# Minibinder variants against a RelE/ParE family toxin

The target is a type II toxin-antitoxin system RelE/ParE family toxin from Sphingobacteriaceae.

Target sequence: MPNTVIISSLAEKELQDSFDWYEEQRIGLGKRFLNQIEASIAAVANNPKSYPVKVGPYRQYVVSTFPFVIVYEYIAEGELVYILHIFHASQSPVKKLRRR

Starting binder: MKRLRVRLPMPPSAAEEYLRELRELAEAKGLDGVVIYLRDEPLEDPEANRAFFQRLMRRLRGAEVGDEGITV

Predicted starting complex, target first:
Amino acid sequence: MPNTVIISSLAEKELQDSFDWYEEQRIGLGKRFLNQIEASIAAVANNPKSYPVKVGPYRQYVVSTFPFVIVYEYIAEGELVYILHIFHASQSPVKKLRRR
Amino acid sequence: MKRLRVRLPMPPSAAEEYLRELRELAEAKGLDGVVIYLRDEPLEDPEANRAFFQRLMRRLRGAEVGDEGITV
Repeated sequence: MPNTVIISSLAEKELQDSFDWYEEQRIGLGKRFLNQIEASIAAVANNPKSYPVKVGPYRQYVVSTFPFVIVYEYIAEGELVYILHIFHASQSPVKKLRRR
Repeated sequence: MKRLRVRLPMPPSAAEEYLRELRELAEAKGLDGVVIYLRDEPLEDPEANRAFFQRLMRRLRGAEVGDEGITV
């Protein structure tokens, strides 16, 4: 069985807010978004050490189809993946960069 | 992919106590994994957490597996 996934209340709210935003753009787009997030969570759950450590114990998985980042921690002793954030990449410091 | 999805109104350290039982139930139901959603709620005393979990397990034992697994 893959690692158990624990989703923080903050990450769940971020996911729900993003789903609602995509559905407001086009009916059915939120489901495509969720399917991609679920696939990403499965990838992390199956291979939690495959993605780079960025800050302290926290790793980042970049969702290529949608501009989102999953921030998580791998707890090997408990076979656990703690998902702390699921956020839009535009909410990062790099969003101040612009094409020149 | 069919998963057991549960919401637990407790902090991560308290939720970890129940992981083995949830994984065993998921395997018994033929599910592919376990996803736990933590609720942003204050700490309960251990007896309240255990009582909540026992009620949850009773519901899960009776639940039918849907297209996406089981969600409670």

All structures and outcomes here are predictions from a structural model, and none has been verified by measurement.

## 1. R23F+D32L

In the starting binder, the current lead, R23 of the first helix rests on target M1, hydrogen-bonds to target T4 and the P2 backbone, and forms a salt bridge with target E79. Binder loop residue D32 grazes target M1 and P2.

The prediction for R23F+D32L places it far below the current lead. No reliable bound arrangement emerges. Phenylalanine cannot make arginine's polar contacts, a plausible cause, though D32L may contribute.

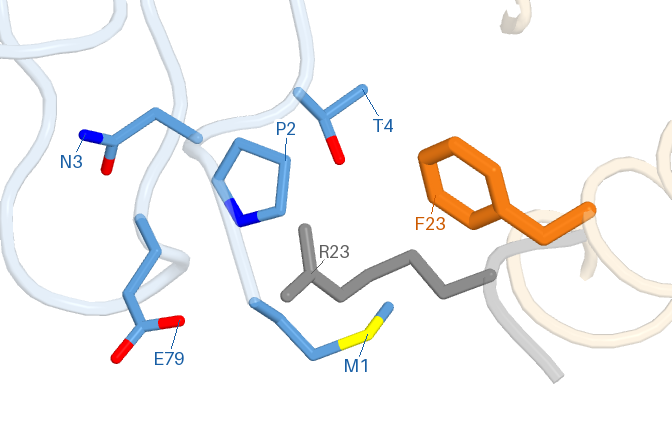
R23F near target M1, P2, N3, T4 and E79, with the old side chain gray, the new one orange and target residues blue. In every panel, a dashed line is a polar contact in that particular model; the description keeps to bonds found in a majority of the models.

## 2. P12L+E16R

On the binder's first helix, P12 touches target Y82 and E16 lies against target L80.

With P12L+E16R, the binder ends up binding better in the model and becomes the current lead. L12 reaches target I6 as well as Y82, and R16 forms a salt bridge with target E77. Wider hydrophobic contact, a better charge match or both could explain the gain.

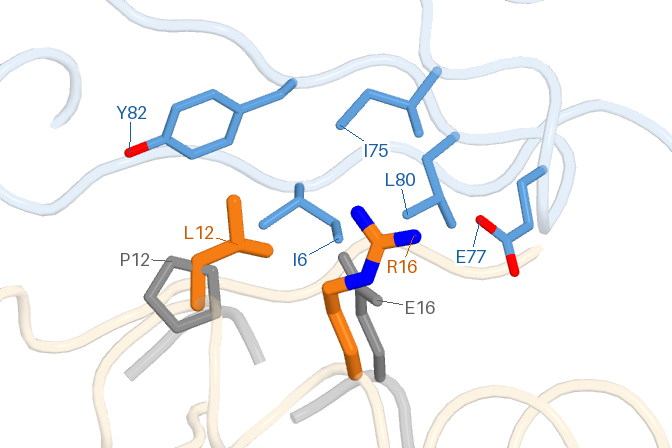
P12L+E16R with target I6, I75, E77, L80 and Y82.

## 3. I36K+D40L

I36, on the binder's second strand, packs against target T4 and I6 and shares backbone hydrogen bonds with target V5 and I7. Binder loop residue D40 skims target S9.

Carrying I36K+D40L, the candidate is predicted to be a far weaker binder than the current lead. The model cannot place it with confidence. A charge in the hydrophobic packing between paired strands is the likely problem, although the lysine is not tried alone.

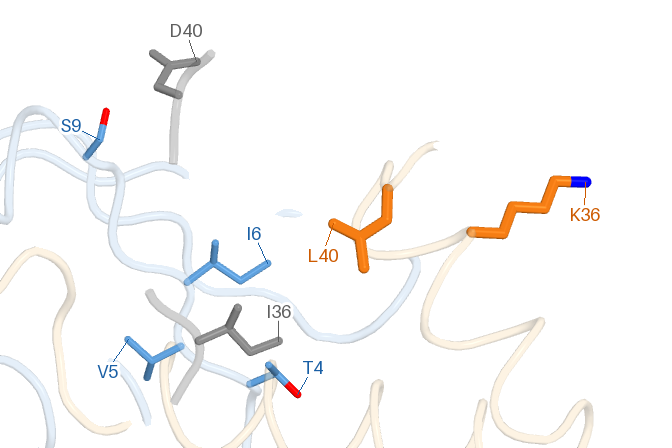
I36K+D40L laid onto the earlier design's pose, with target T4, V5, I6 and S9.

## 4. L12P+D40E

Binder L12 contacts target I6 and Y82, while D40 just reaches target S9.

What L12P+D40E does to predicted binding is essentially nothing, and the current lead stays. The restored proline keeps target Y82 but loses I6, E40 remains marginal, and binder R16 gains contact with target L80. Leucine therefore seems dispensable, unless the other changes mask its loss.

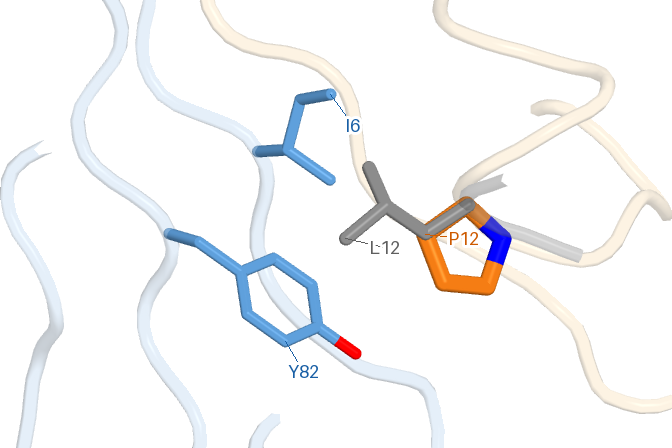
L12P with target I6 and Y82.

## 5. R7K+D40S

R7, on the binder's first strand, forms a salt bridge with target E12, and D40 brushes target S9.

If R7K+D40S is tested, it should come out level with the current lead, which is retained. K7 hardly reaches target E12, S40 still brushes S9, and binder E27 leaves target M1. The salt bridge appears to add little, perhaps because water competes for both charges.

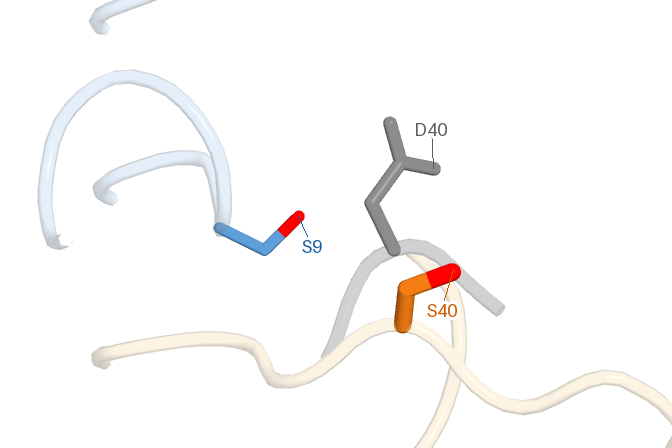
D40S beside target S9.

## 6. D40H

Binder D40, in faint contact with target S9, is now replaced alone.

Modelling places D40H below the current lead, so it is dropped. The contact with S9 stays faint, binder V34 gains a backbone hydrogen bond to target N3, and binder E27 loses target M1. These contacts do not explain the decline, since candidate 5 loses the same M1 contact without penalty.

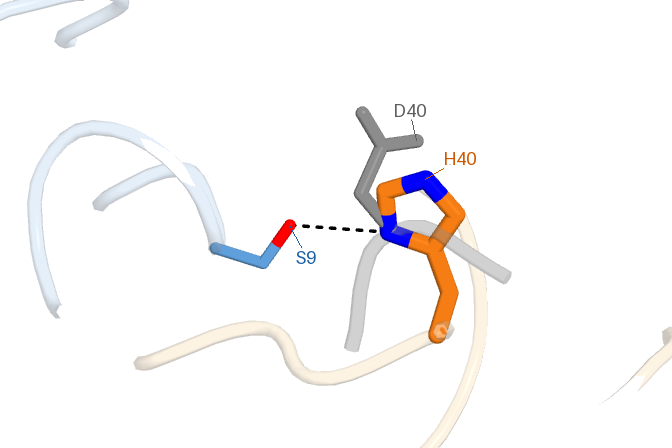
D40H beside target S9.

## 7. L19V

L19, on the binder's first helix, sits against target I6 and L80.

As for L19V, the binder ends up with better predicted binding and becomes the current lead. V19 contacts target T4 and L80, and binder R16 also settles on L80. The shorter side chain remains hydrophobic and may let the helix fit more comfortably against the target's strands.

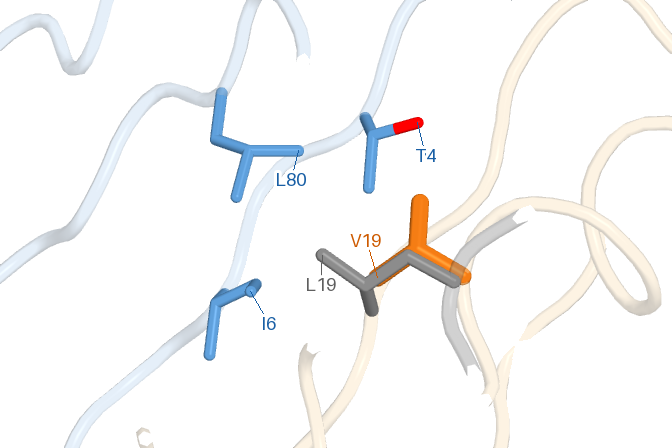
L19V with target T4, I6 and L80.

## 8. R7Q+G33A

Binder R7 pairs with target E12, and binder loop residue G33 grazes target P2.

Carrying R7Q+G33A, the candidate is expected to bind much like the current lead, and is set aside. Q7 has no lasting target contact, while A33 lightly meets target P2 and N3. Binder R39 takes over the salt bridge to E12, and binder D32 adds a backbone hydrogen bond to N3, possibly offsetting any loss.

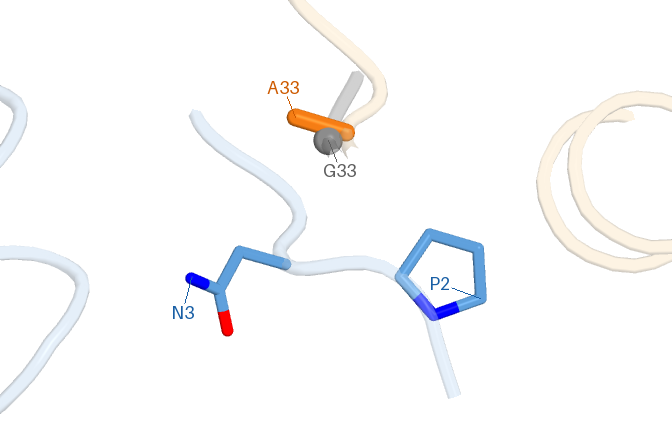
G33A with target P2 and N3.

## 9. M1H

The binder's own M1 makes no persistent contact with the target.

The computed effect of M1H on binding is negligible, leaving the current lead in place. Histidine finds no steady partner either, which probably explains the indifference.

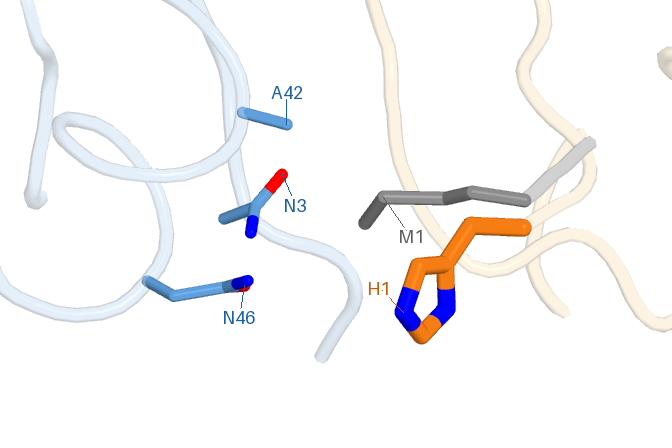
M1H near target N3, A42 and N46.

## 10. V34M+L38F

On the binder's second strand, V34 packs against target T4 and L38 against target I6. Their backbones hydrogen-bond to target V5 and I7, respectively.

If V34M+L38F is tested, it is expected to come out far behind the current lead. No trustworthy complex is predicted. The larger side chains may prevent close pairing of the strands, but this candidate cannot separate their effects.

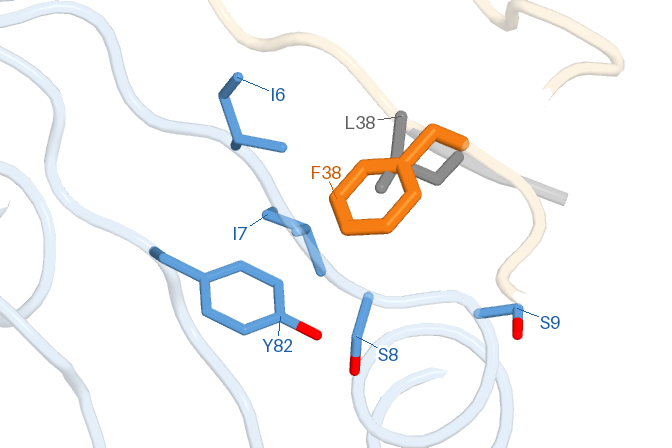
L38F with target I6, I7, S8, S9 and Y82.

## 11. E27K

In the current lead, E27 of the first helix has no stable target contact.

The calculation places E27K level with the current lead, and it is not kept. K27 lies against target M1, while binder R16 loses its salt bridge to target E77. The two changes may cancel, or both may be minor.

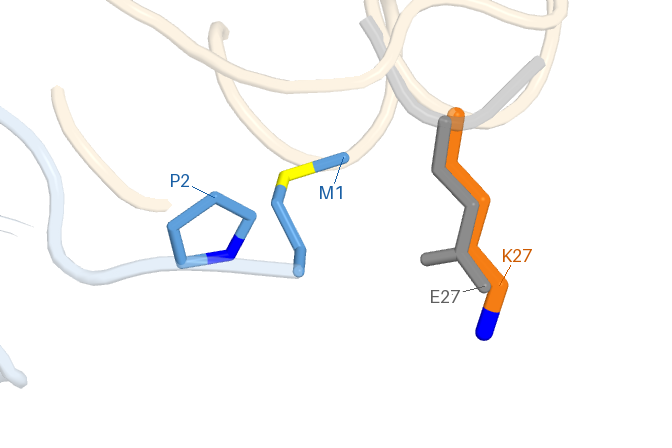
E27K with target M1 and P2.

## 12. R23N

Binder R23 hydrogen-bonds to target T4 in the current lead.

With R23N, modelled binding ends up about as good as before, so arginine stays. The much shorter asparagine preserves the bond to T4. Set beside candidate 1, this suggests that hydrogen bonding matters more here than length or charge.

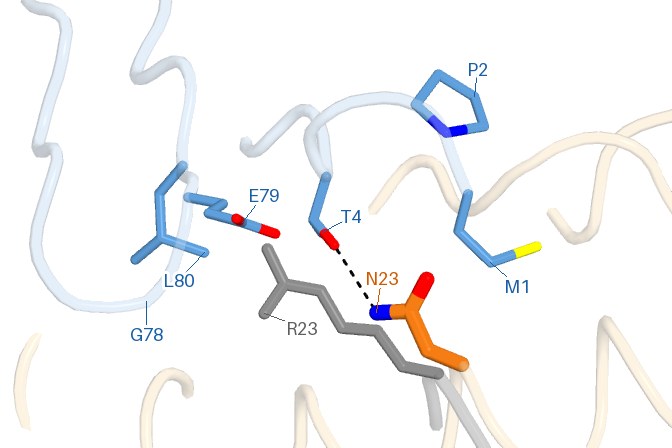
R23N with target M1, P2, T4, G78, E79 and L80.

## 13. S13E+R39S

S13, on the binder's first helix, has no steady target partner, and binder loop residue R39 skims target S9.

Carrying S13E+R39S, the candidate is predicted to be a stronger binder and becomes the current lead. E13 still has no partner and S39 still skims S9, so their contacts offer no explanation. Both replacements make the binder more negative, and an electrostatic or conformational effect is possible, but neither can be credited alone.

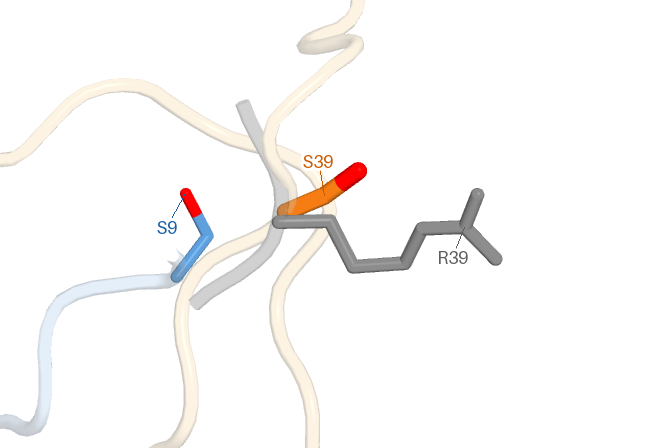
R39S beside target S9.

## 14. E27L+G33I

Binder E27 now rests on target M1, which binder G33 also touches lightly.

E27L+G33I does essentially nothing to computed binding, and the current lead stands. L27 meets target P2, I33 meets target N3, and binder M1 reaches target A42. Binder R16 and R23 gain hydrogen bonds to the backbones of target E77 and G78, respectively. However, R23 loses its salt bridge to target E79, and binder V35 and I36 lose packing against target V5 and T4. Gains at the edge seem to be offset along the central strand.

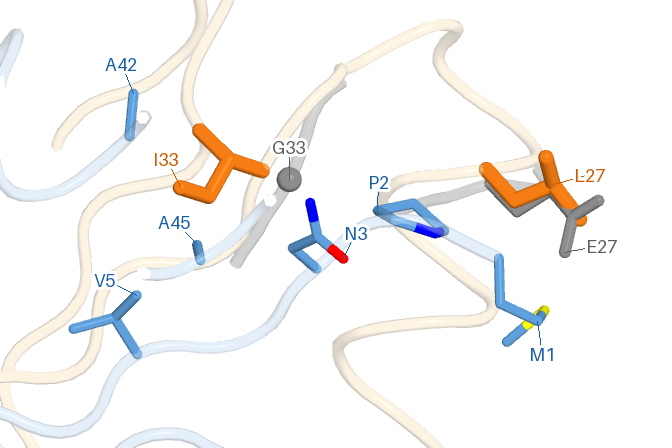
E27L+G33I with target M1, P2, N3, V5, A42 and A45.

## 15. I36V

Binder I36 contacts target T4 and I6, with backbone hydrogen bonds to target V5 and I7.

If I36V is tested, the model expects it to come out level with the current lead, so isoleucine is kept. Valine gives up T4 but retains I6 and the backbone bonds. A smaller branched hydrophobic residue apparently suffices.

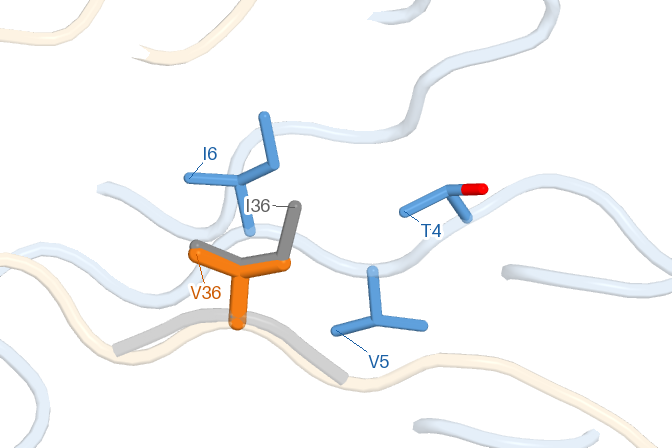
I36V with target T4, V5 and I6.

## 16. L38F

Binder L38 lies against target I6 and shares a backbone hydrogen bond with target I7.

The prediction for L38F alone places it far below the current lead. Both contacts survive, and binder D40 even gains a hydrogen bond to target S9, so the contacts do not account for the drop. The rigid ring may fit poorly where leucine fits well. L38F could thus explain candidate 10, leaving the effect of V34M unknown.

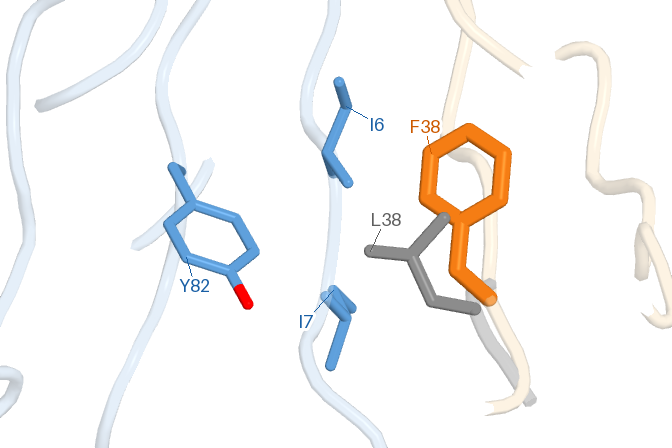
L38F with target I6, I7 and Y82.

## 17. R16S+D40S

Binder R16 forms a salt bridge with target E77 and leans on target L80, while D40 grazes target S9.

As for R16S+D40S, the binder is predicted to bind about as well as before, and the current lead is unchanged. S16 only brushes target I6 and L80, and S40 still grazes S9. Arginine seems dispensable, so candidate 2 may have benefited partly from removing a glutamate near target E77.

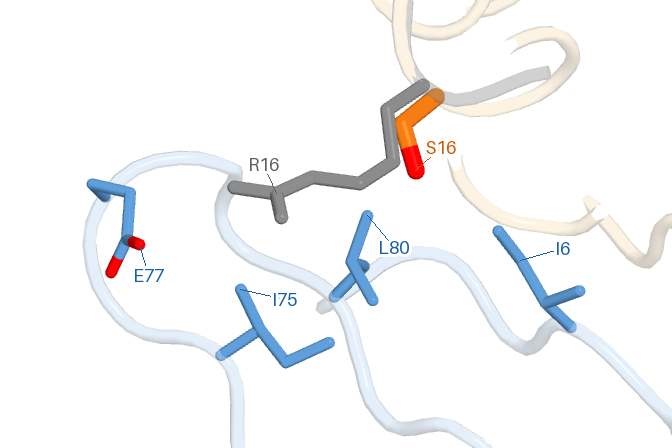
R16S with target I6, I75, E77 and L80.

## The resulting design

The best design overall is candidate 13, which carries P12L+S13E+E16R+L19V+R39S. It is predicted to bind far better than the starting binder, with a confidently modelled interface.

Final sequence: MKRLRVRLPMPLEAAREYVRELRELAEAKGLDGVVIYLSDEPLEDPEANRAFFQRLMRRLRGAEVGDEGITV

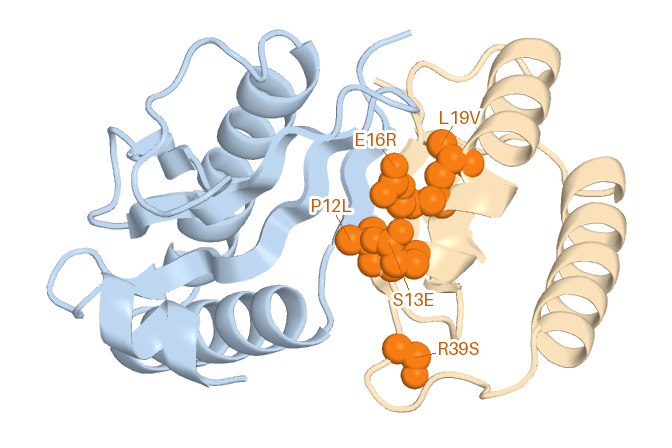
The final complex, with the target pale blue, the binder pale orange and side chains that differ from the start as orange spheres.

## What this target wants

The predictions favor a binder strand, residues 34 to 38, that pairs with the backbone of target V5 and I7 and covers target T4 through I7 with hydrophobic side chains. Position 36 accepts isoleucine or valine, and position 38 prefers leucine to phenylalanine. Binder V34, V35 and Y37 complete this surface, though none is varied alone.

On the binder's helix, the predictions favor valine over leucine at 19, beside target T4 and L80. Position 23 appears to want a hydrogen-bonding partner for T4, position 12 accepts leucine or proline against target Y82, and position 16 accepts arginine or serine near target E77. Individual salt bridges and extra contacts at the edge seem to matter little.

The clearest things to avoid are phenylalanine at binder position 38 and, less severely, histidine at 40. Lysine at 36 and phenylalanine at 23 are also suspect, although their large predicted losses come only from paired replacements.